# Fitting a helical minibinder to a charge-rimmed surface of an ABC transporter

The site posed a problem of mixed chemistry. Aromatic and aliphatic side chains lay among lysines, arginine and acidic residues, so a binder had to cover greasy surface while accommodating the charges around it. The target was an ABC transporter from Eubacteriales, possibly a single domain of it, and the binder was a 77-residue helical miniprotein.

Target sequence: MLQIVEVRKSYGSLVAVRDVSLEIPSGEVWALCGPNGAGKTTLLKMMAGLIPPDEGSLNWGAYGPRGDVGVFKKSVHYVPQKVALYPNLTVGETLRFFAKLRDADNLQGVLERFALLDLQNRLLRTLSGGQKQRVAVAQAFLGGGEYLLLDEPTVNLDREQADGLKEALRGFADKGGTVIISTHIADDLVSGFVNHRVLMERGSVASVS

Starting binder: KLTEKNYKESLKEIIALLEKKKKENPEDKEEFDEMLKRFEGIKSIKDFKDQLEFLYDFLAQFGGFPEFIKILKKLFL

All structures and binding changes described here came from computational prediction, and none was measured. Each mutant was built on and compared with the parent, the best design up to that point. Substitutions always refer to the binder.

## D57F and L72V

The interface after D57F and L72V was predicted to be far more stable. In helix 3, D57 had touched target L50 and formed a salt bridge with target K73. Phenylalanine gave up the bridge but nestled among target L50, Y78, P80, A84 and F98, a largely nonpolar pocket suited to a ring. In helix 4, V72 kept the leucine's contact with target F97. Filling the pocket was the likelier cause, though neither substitution was tested alone. Both were carried forward.

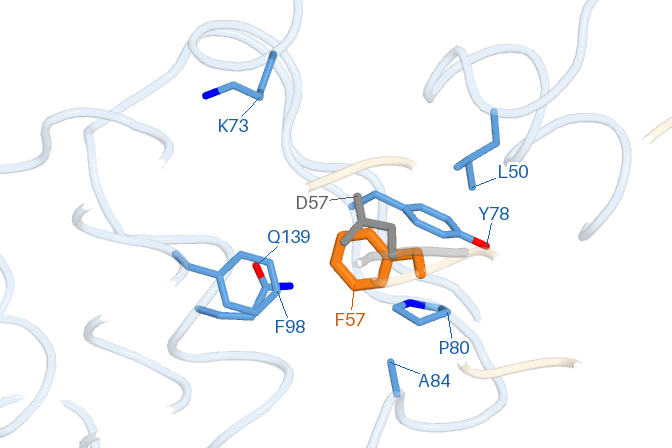
D57F, with the old side chain gray, the new one orange, and target residues including L50, K73, Y78, P80, A84 and F98 blue. Dashes in these pictures mark polar contacts in a single prediction; the text goes by what most predictions agree on, which may be fewer bonds.

## E53R and F65M

The E53R/F65M mutant was predicted to bind far less strongly, and the parent stayed. E53 had paired with target R102 and lain against target K73, while F65 rested on target Y86. The mutant could not be placed reliably on the target, leaving no new contacts to read. An arginine between basic residues was a plausible but unproven culprit.

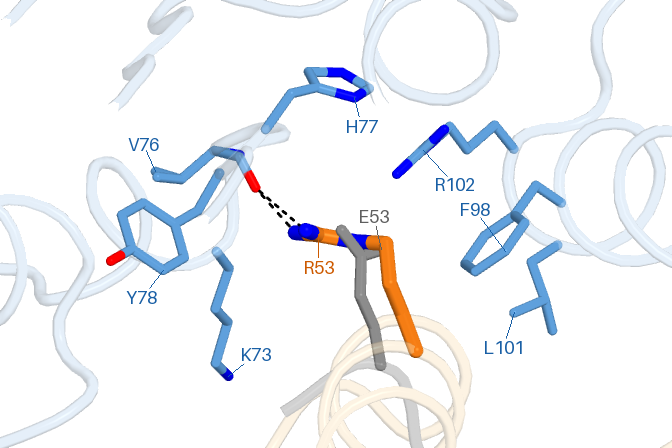
E53R near target K73, F98, L101 and R102.

## E31Q

E31Q seemed inconsequential for predicted binding and was not kept. In helix 2, the glutamate had hydrogen-bonded to target Y11 and touched target I51. Glutamine made no lasting contact, which suggested that these interactions contributed little.

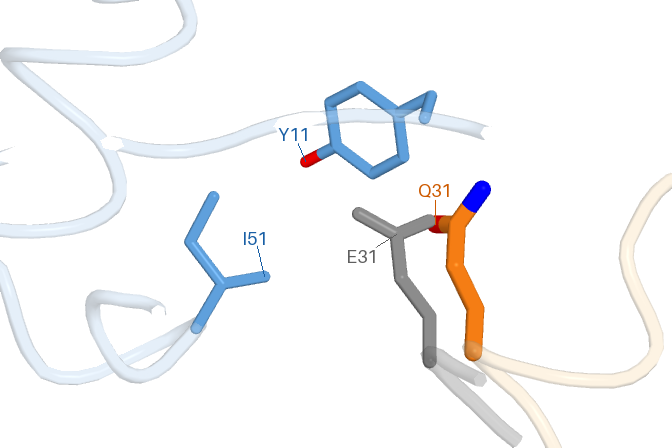
E31Q beside target Y11 and I51.

## E31V and K49N

After E31V and K49N, the modelled interface was much less stable, and both were dropped. V31 only grazed target I51. In helix 3, K49 had lain across target L101, hydrogen-bonded to the backbone of target K100 and paired with target D103. The short, neutral asparagine merely brushed target K73 and L101. Given the tolerance of E31Q, losing the lysine seemed the likelier cause.

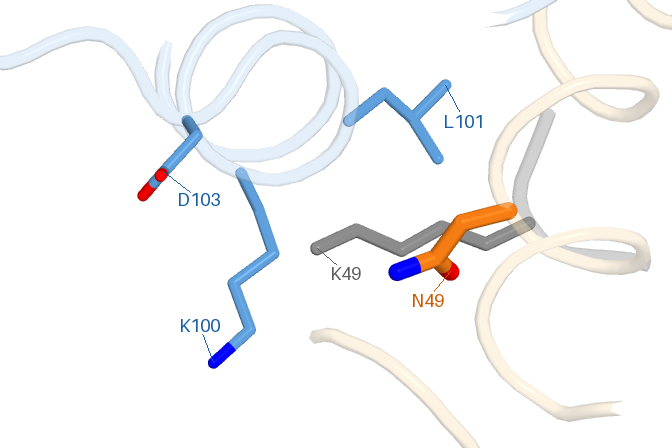
K49N near target K100, L101 and D103.

## K46D and L59F

The K46D/L59F mutant was expected to bind less strongly and was set aside. K46, in helix 3, had formed a salt bridge with target D68, which aspartate could not replace. L59 had skimmed target Y86, and phenylalanine found no stable contact. Binder Y56 also lost contact with target A84 and its backbone hydrogen bond to target Y86. Either substitution could have contributed.

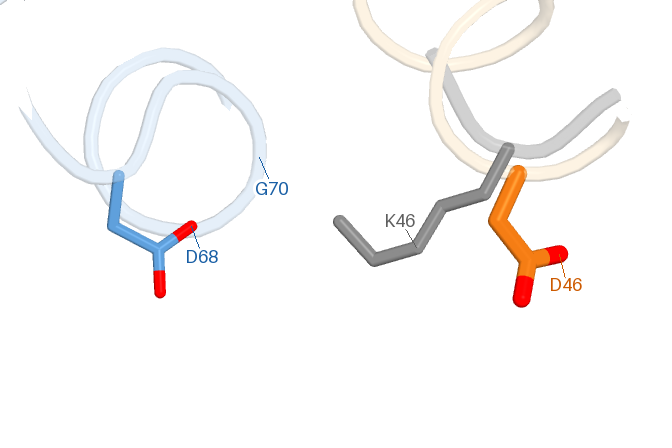
K46D near target D68 and G70.

## D47E and I69M

D47E and I69M together appeared favorable to predicted binding, and both entered the parent. Position 47 had no persistent target contact as either acid. In helix 4, I69 had touched target Y86, and the longer, flexible methionine also reached target L89. Binder F65, P66 and L77 gained nonpolar contacts, while binder Y56 and F68 lost theirs with target Y86. Repacking around the methionine was a reasonable explanation, although its effect was not isolated.

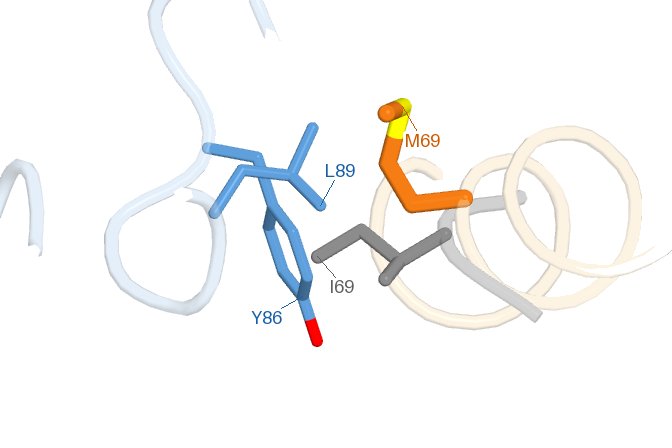
I69M beside target Y86 and L89.

## F54V and F57M

The predicted interface was much weaker after F54V and F57M, so the parent was retained. F54, in helix 3, had covered target G49, V69 and F72, whereas valine only grazed target K73. M57 made glancing contacts with target Y78, P80, F98 and Q139 where the ring had fitted closely. Both replacements were hydrophobic, which suggested that size and shape also mattered at one or both positions.

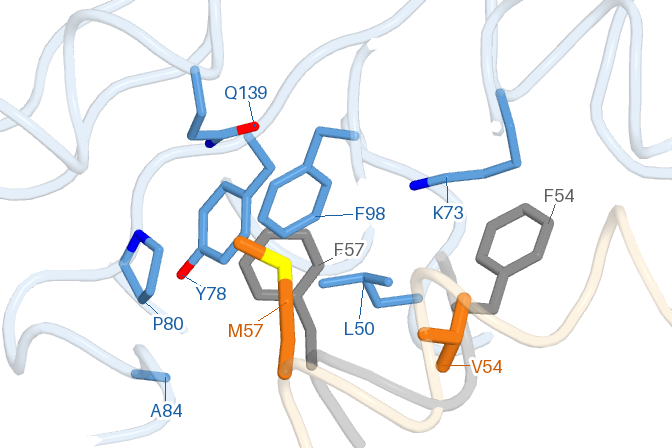
F54V and F57M among target L50, K73, Y78, P80, A84 and F98.

## Q51I and L77W

The Q51I/L77W mutant was computed to bind less strongly and was discarded. Position 51 only brushed target V69 with either side chain. At the binder's C-terminus, tryptophan kept the leucine's contacts with target L89 and E93 and added target F97. However, binder P66 lost target Y86, M69 lost target L89, and F76 lost its backbone hydrogen bond to target K100. The bulky indole may have displaced its neighbors.

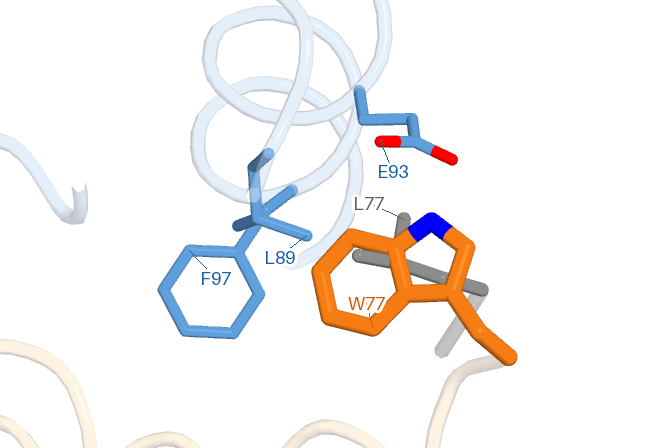
L77W beside target L89, E93 and F97.

## K46D

On its own, K46D appeared unfavorable to predicted binding and was not adopted. In this parent the lysine only just reached target D68 and G70, and aspartate made no lasting contact. So small a contact loss explained little, but replacing a positive charge with a negative one near target D68 may have carried an electrostatic cost.

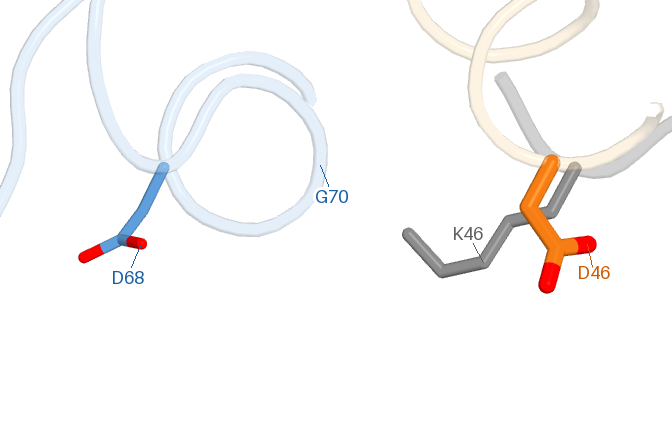
K46D near target D68 and G70.

## K46E and Q51E

The interface after K46E and Q51E was plausibly less stable in the model, and the parent stood. Both positions traded marginal contacts for salt bridges, E46 with target K74 and E51 with target K73. Yet E46 sat near the like-charged target D103, binder R38 approached target K73, and binder D50 lost its hold on target V69 and G70. The new ion pairs apparently failed to repay these disturbances.

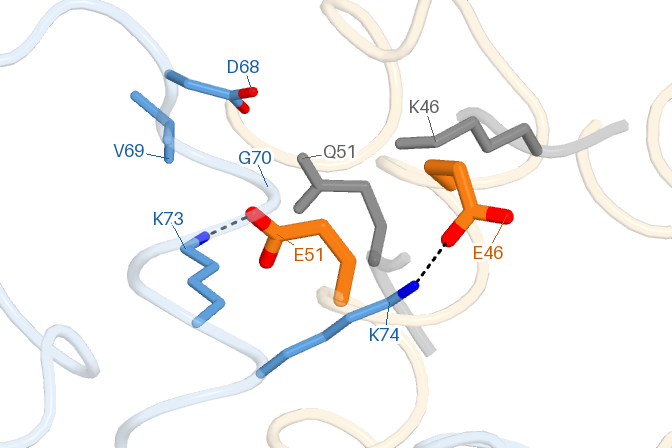
K46E and Q51E near target D68, V69, G70, K73 and K74.

## K49V and F65Y

The K49V/F65Y mutant was predicted to bind less strongly and was not kept. Valine still touched target L101 but lost the lysine's bonds to target K100 and D103. In helix 4, tyrosine preserved the phenylalanine's contacts with target A84 and Y86 and added target L85. The missing polar interactions offered the simplest account, though the tyrosine could have contributed.

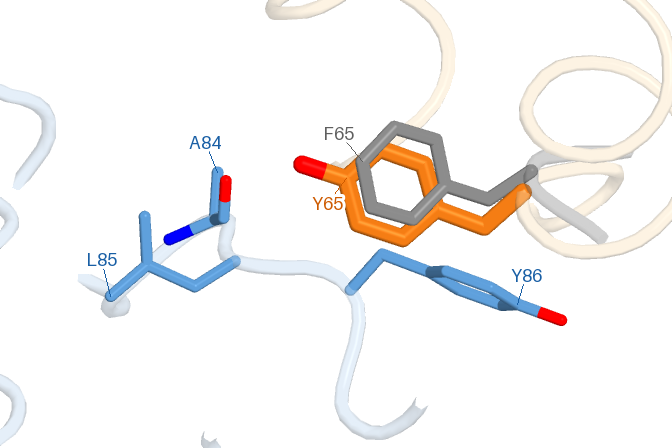
F65Y beside target A84, L85 and Y86.

## K73R

Binder K73R seemed to make no real difference to predicted binding, so lysine stayed. This helix 4 residue had rested on target L89. Arginine kept that contact, hydrogen-bonded to the backbone of target N88 and paired with target E93. Competition from water may have made these added bonds worth little.

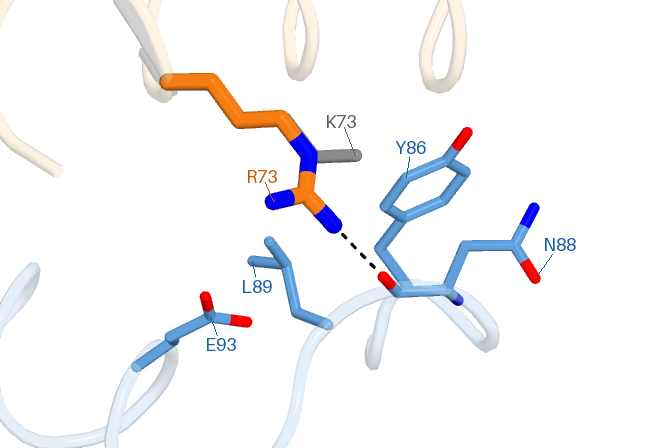
Binder K73R near target N88, L89 and E93.

## E53D and F54D

The computed interface was far less stable after E53D and F54D, and neither was retained. D53 still paired with target R102 but lost the glutamate's contacts with target K73 and F98. D54 bridged to target K73 and touched target L50, abandoning the patch of target G49, V69 and F72. Binder F57 also slipped off target L50. A salt bridge was probably a poor substitute for the aromatic cover.

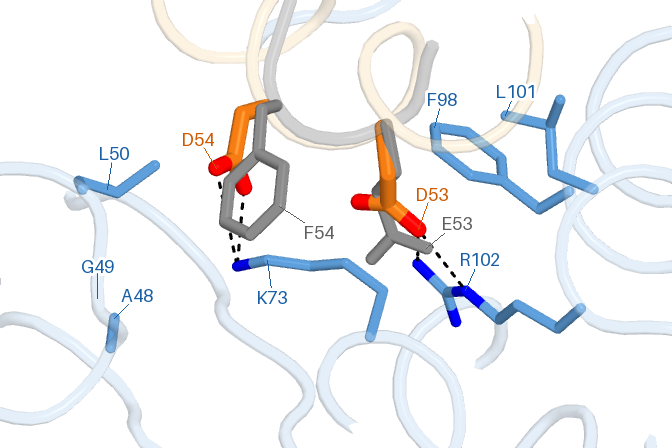
E53D and F54D near target G49, L50, K73, F98 and R102.

## F76L

The F76L mutant was expected to bind less strongly, and phenylalanine remained. At the end of helix 4, the ring had spanned target F97, K100 and L101. Leucine kept the backbone hydrogen bond to target K100 but no longer lay against that residue. Binder L77 gained contacts with target R96 and F97, apparently too little to make up for the smaller side chain.

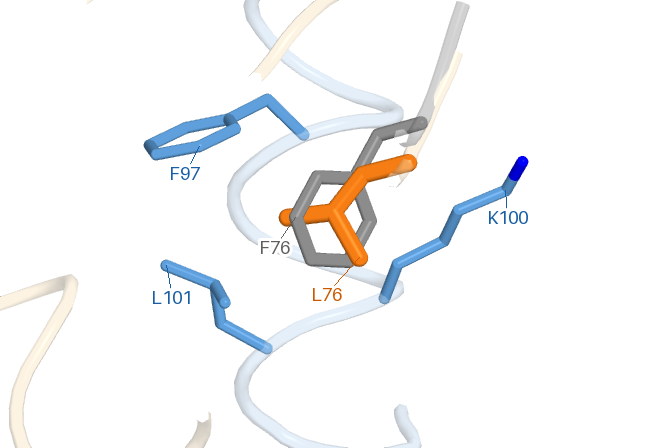
F76L beside target F97, K100 and L101.

## F65L

F65L appeared favorable to predicted binding and joined the parent. Leucine kept the ring's contacts with target A84 and Y86 and added target L85. Binder M69 shifted from target L89 to F97, which binder L77 also reached. Tyrosine had touched target L85 too, so the benefit may have come from a compact side chain letting helix 4 settle.

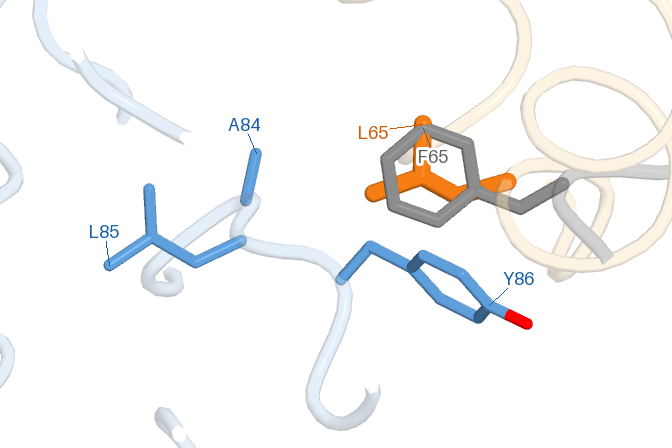
F65L beside target A84, L85 and Y86.

## F76Y

The interface after F76Y was predicted to be less stable, and the substitution was dropped. Tyrosine reproduced the phenylalanine's contacts with target F97, K100 and L101, so these did not explain the loss. Farther away, binder Y56 moved from target A84 toward L85 and Y86, and binder F57 lost target Y78. Accommodating the hydroxyl may have shifted the binder.

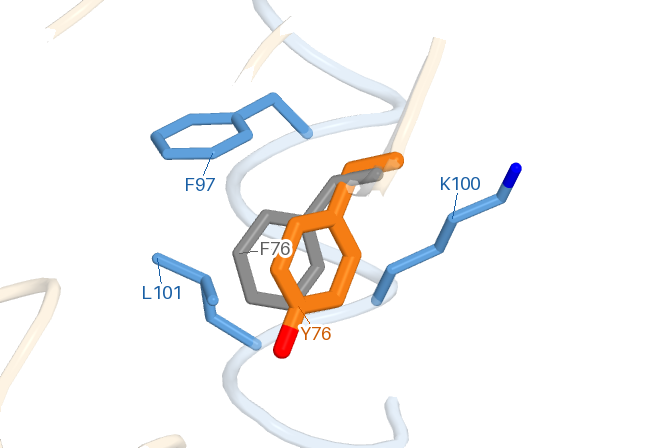
F76Y beside target F97, K100 and L101.

## K46Q and Y56R

The K46Q/Y56R mutant was expected to bind far less strongly and was set aside. Position 46 exchanged a faint contact with target G70 for one with target K74. In helix 3, R56 kept the tyrosine's hydrogen bond to the backbone of target A84 and its contact with target F98, but no longer lay against target A84 or F97. Binder F54 and F57 also lost contacts. A charge in this nonpolar center was the likelier cause, though it was not tested alone.

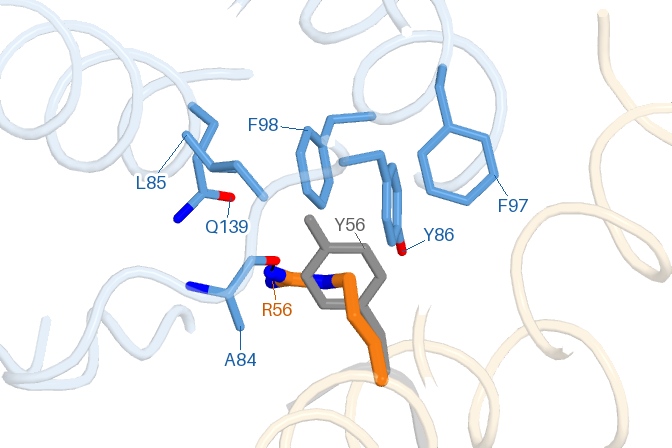
Y56R near target A84, Y86, F97 and F98.

## E31R

E31R seemed inconsequential for predicted binding, and glutamate was retained. Arginine still touched target Y11 but lost the salt bridge to target K9, which binder E34 took over. Tolerance of a charge reversal again suggested a peripheral position.

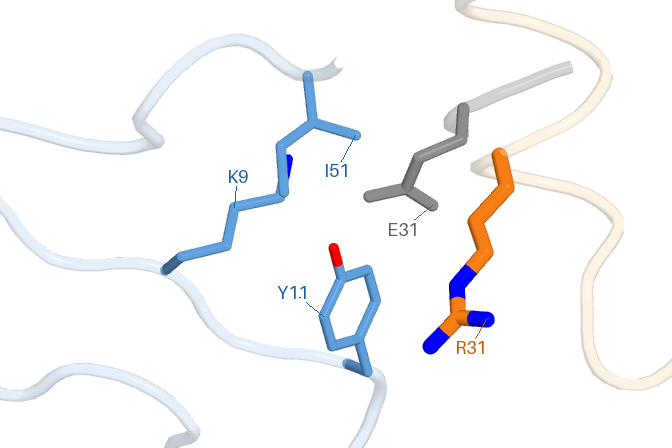
E31R near target K9, Y11 and I51.

## The resulting design

The best design combined D47E, D57F, F65L, I69M and L72V. It was predicted to bind far better than the starting binder, with a confidently modelled interface.

Final binder: KLTEKNYKESLKEIIALLEKKKKENPEDKEEFDEMLKRFEGIKSIKEFKDQLEFLYFFLAQFGGLPEFMKIVKKLFL

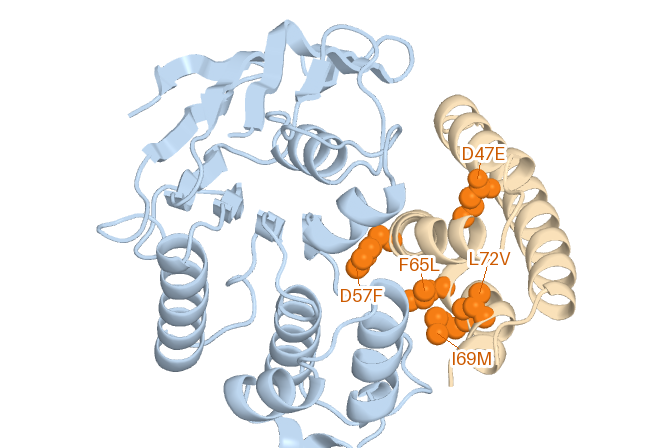
The final complex, with the target pale blue, the binder pale orange and side chains that differ from the start shown as orange spheres.

## What this target wanted

The predictions favored an aromatic core on helix 3: binder F57 in the pocket of target L50, Y78, P80, A84 and F98, binder F54 over target G49, V69 and F72, and binder Y56 against target F97 and F98. On helix 4, they favored leucine at 65 and phenylalanine at 76, the two preferences there established by single substitutions. Binder M69, V72 and L77 completed the nonpolar cover around target Y86 and F97.

At the rim, the predictions favored keeping binder K49 opposite target D103, binder E53 opposite target R102, and lysine rather than an acid at 46. Binder positions 31 and 73 tolerated the polar replacements tried alone. The patterns to avoid, several inferred from paired substitutions, were shrinking or charging the core aromatics, adding a hydroxyl at 76 or bulk at 77, and gaining salt bridges at the expense of close nonpolar packing.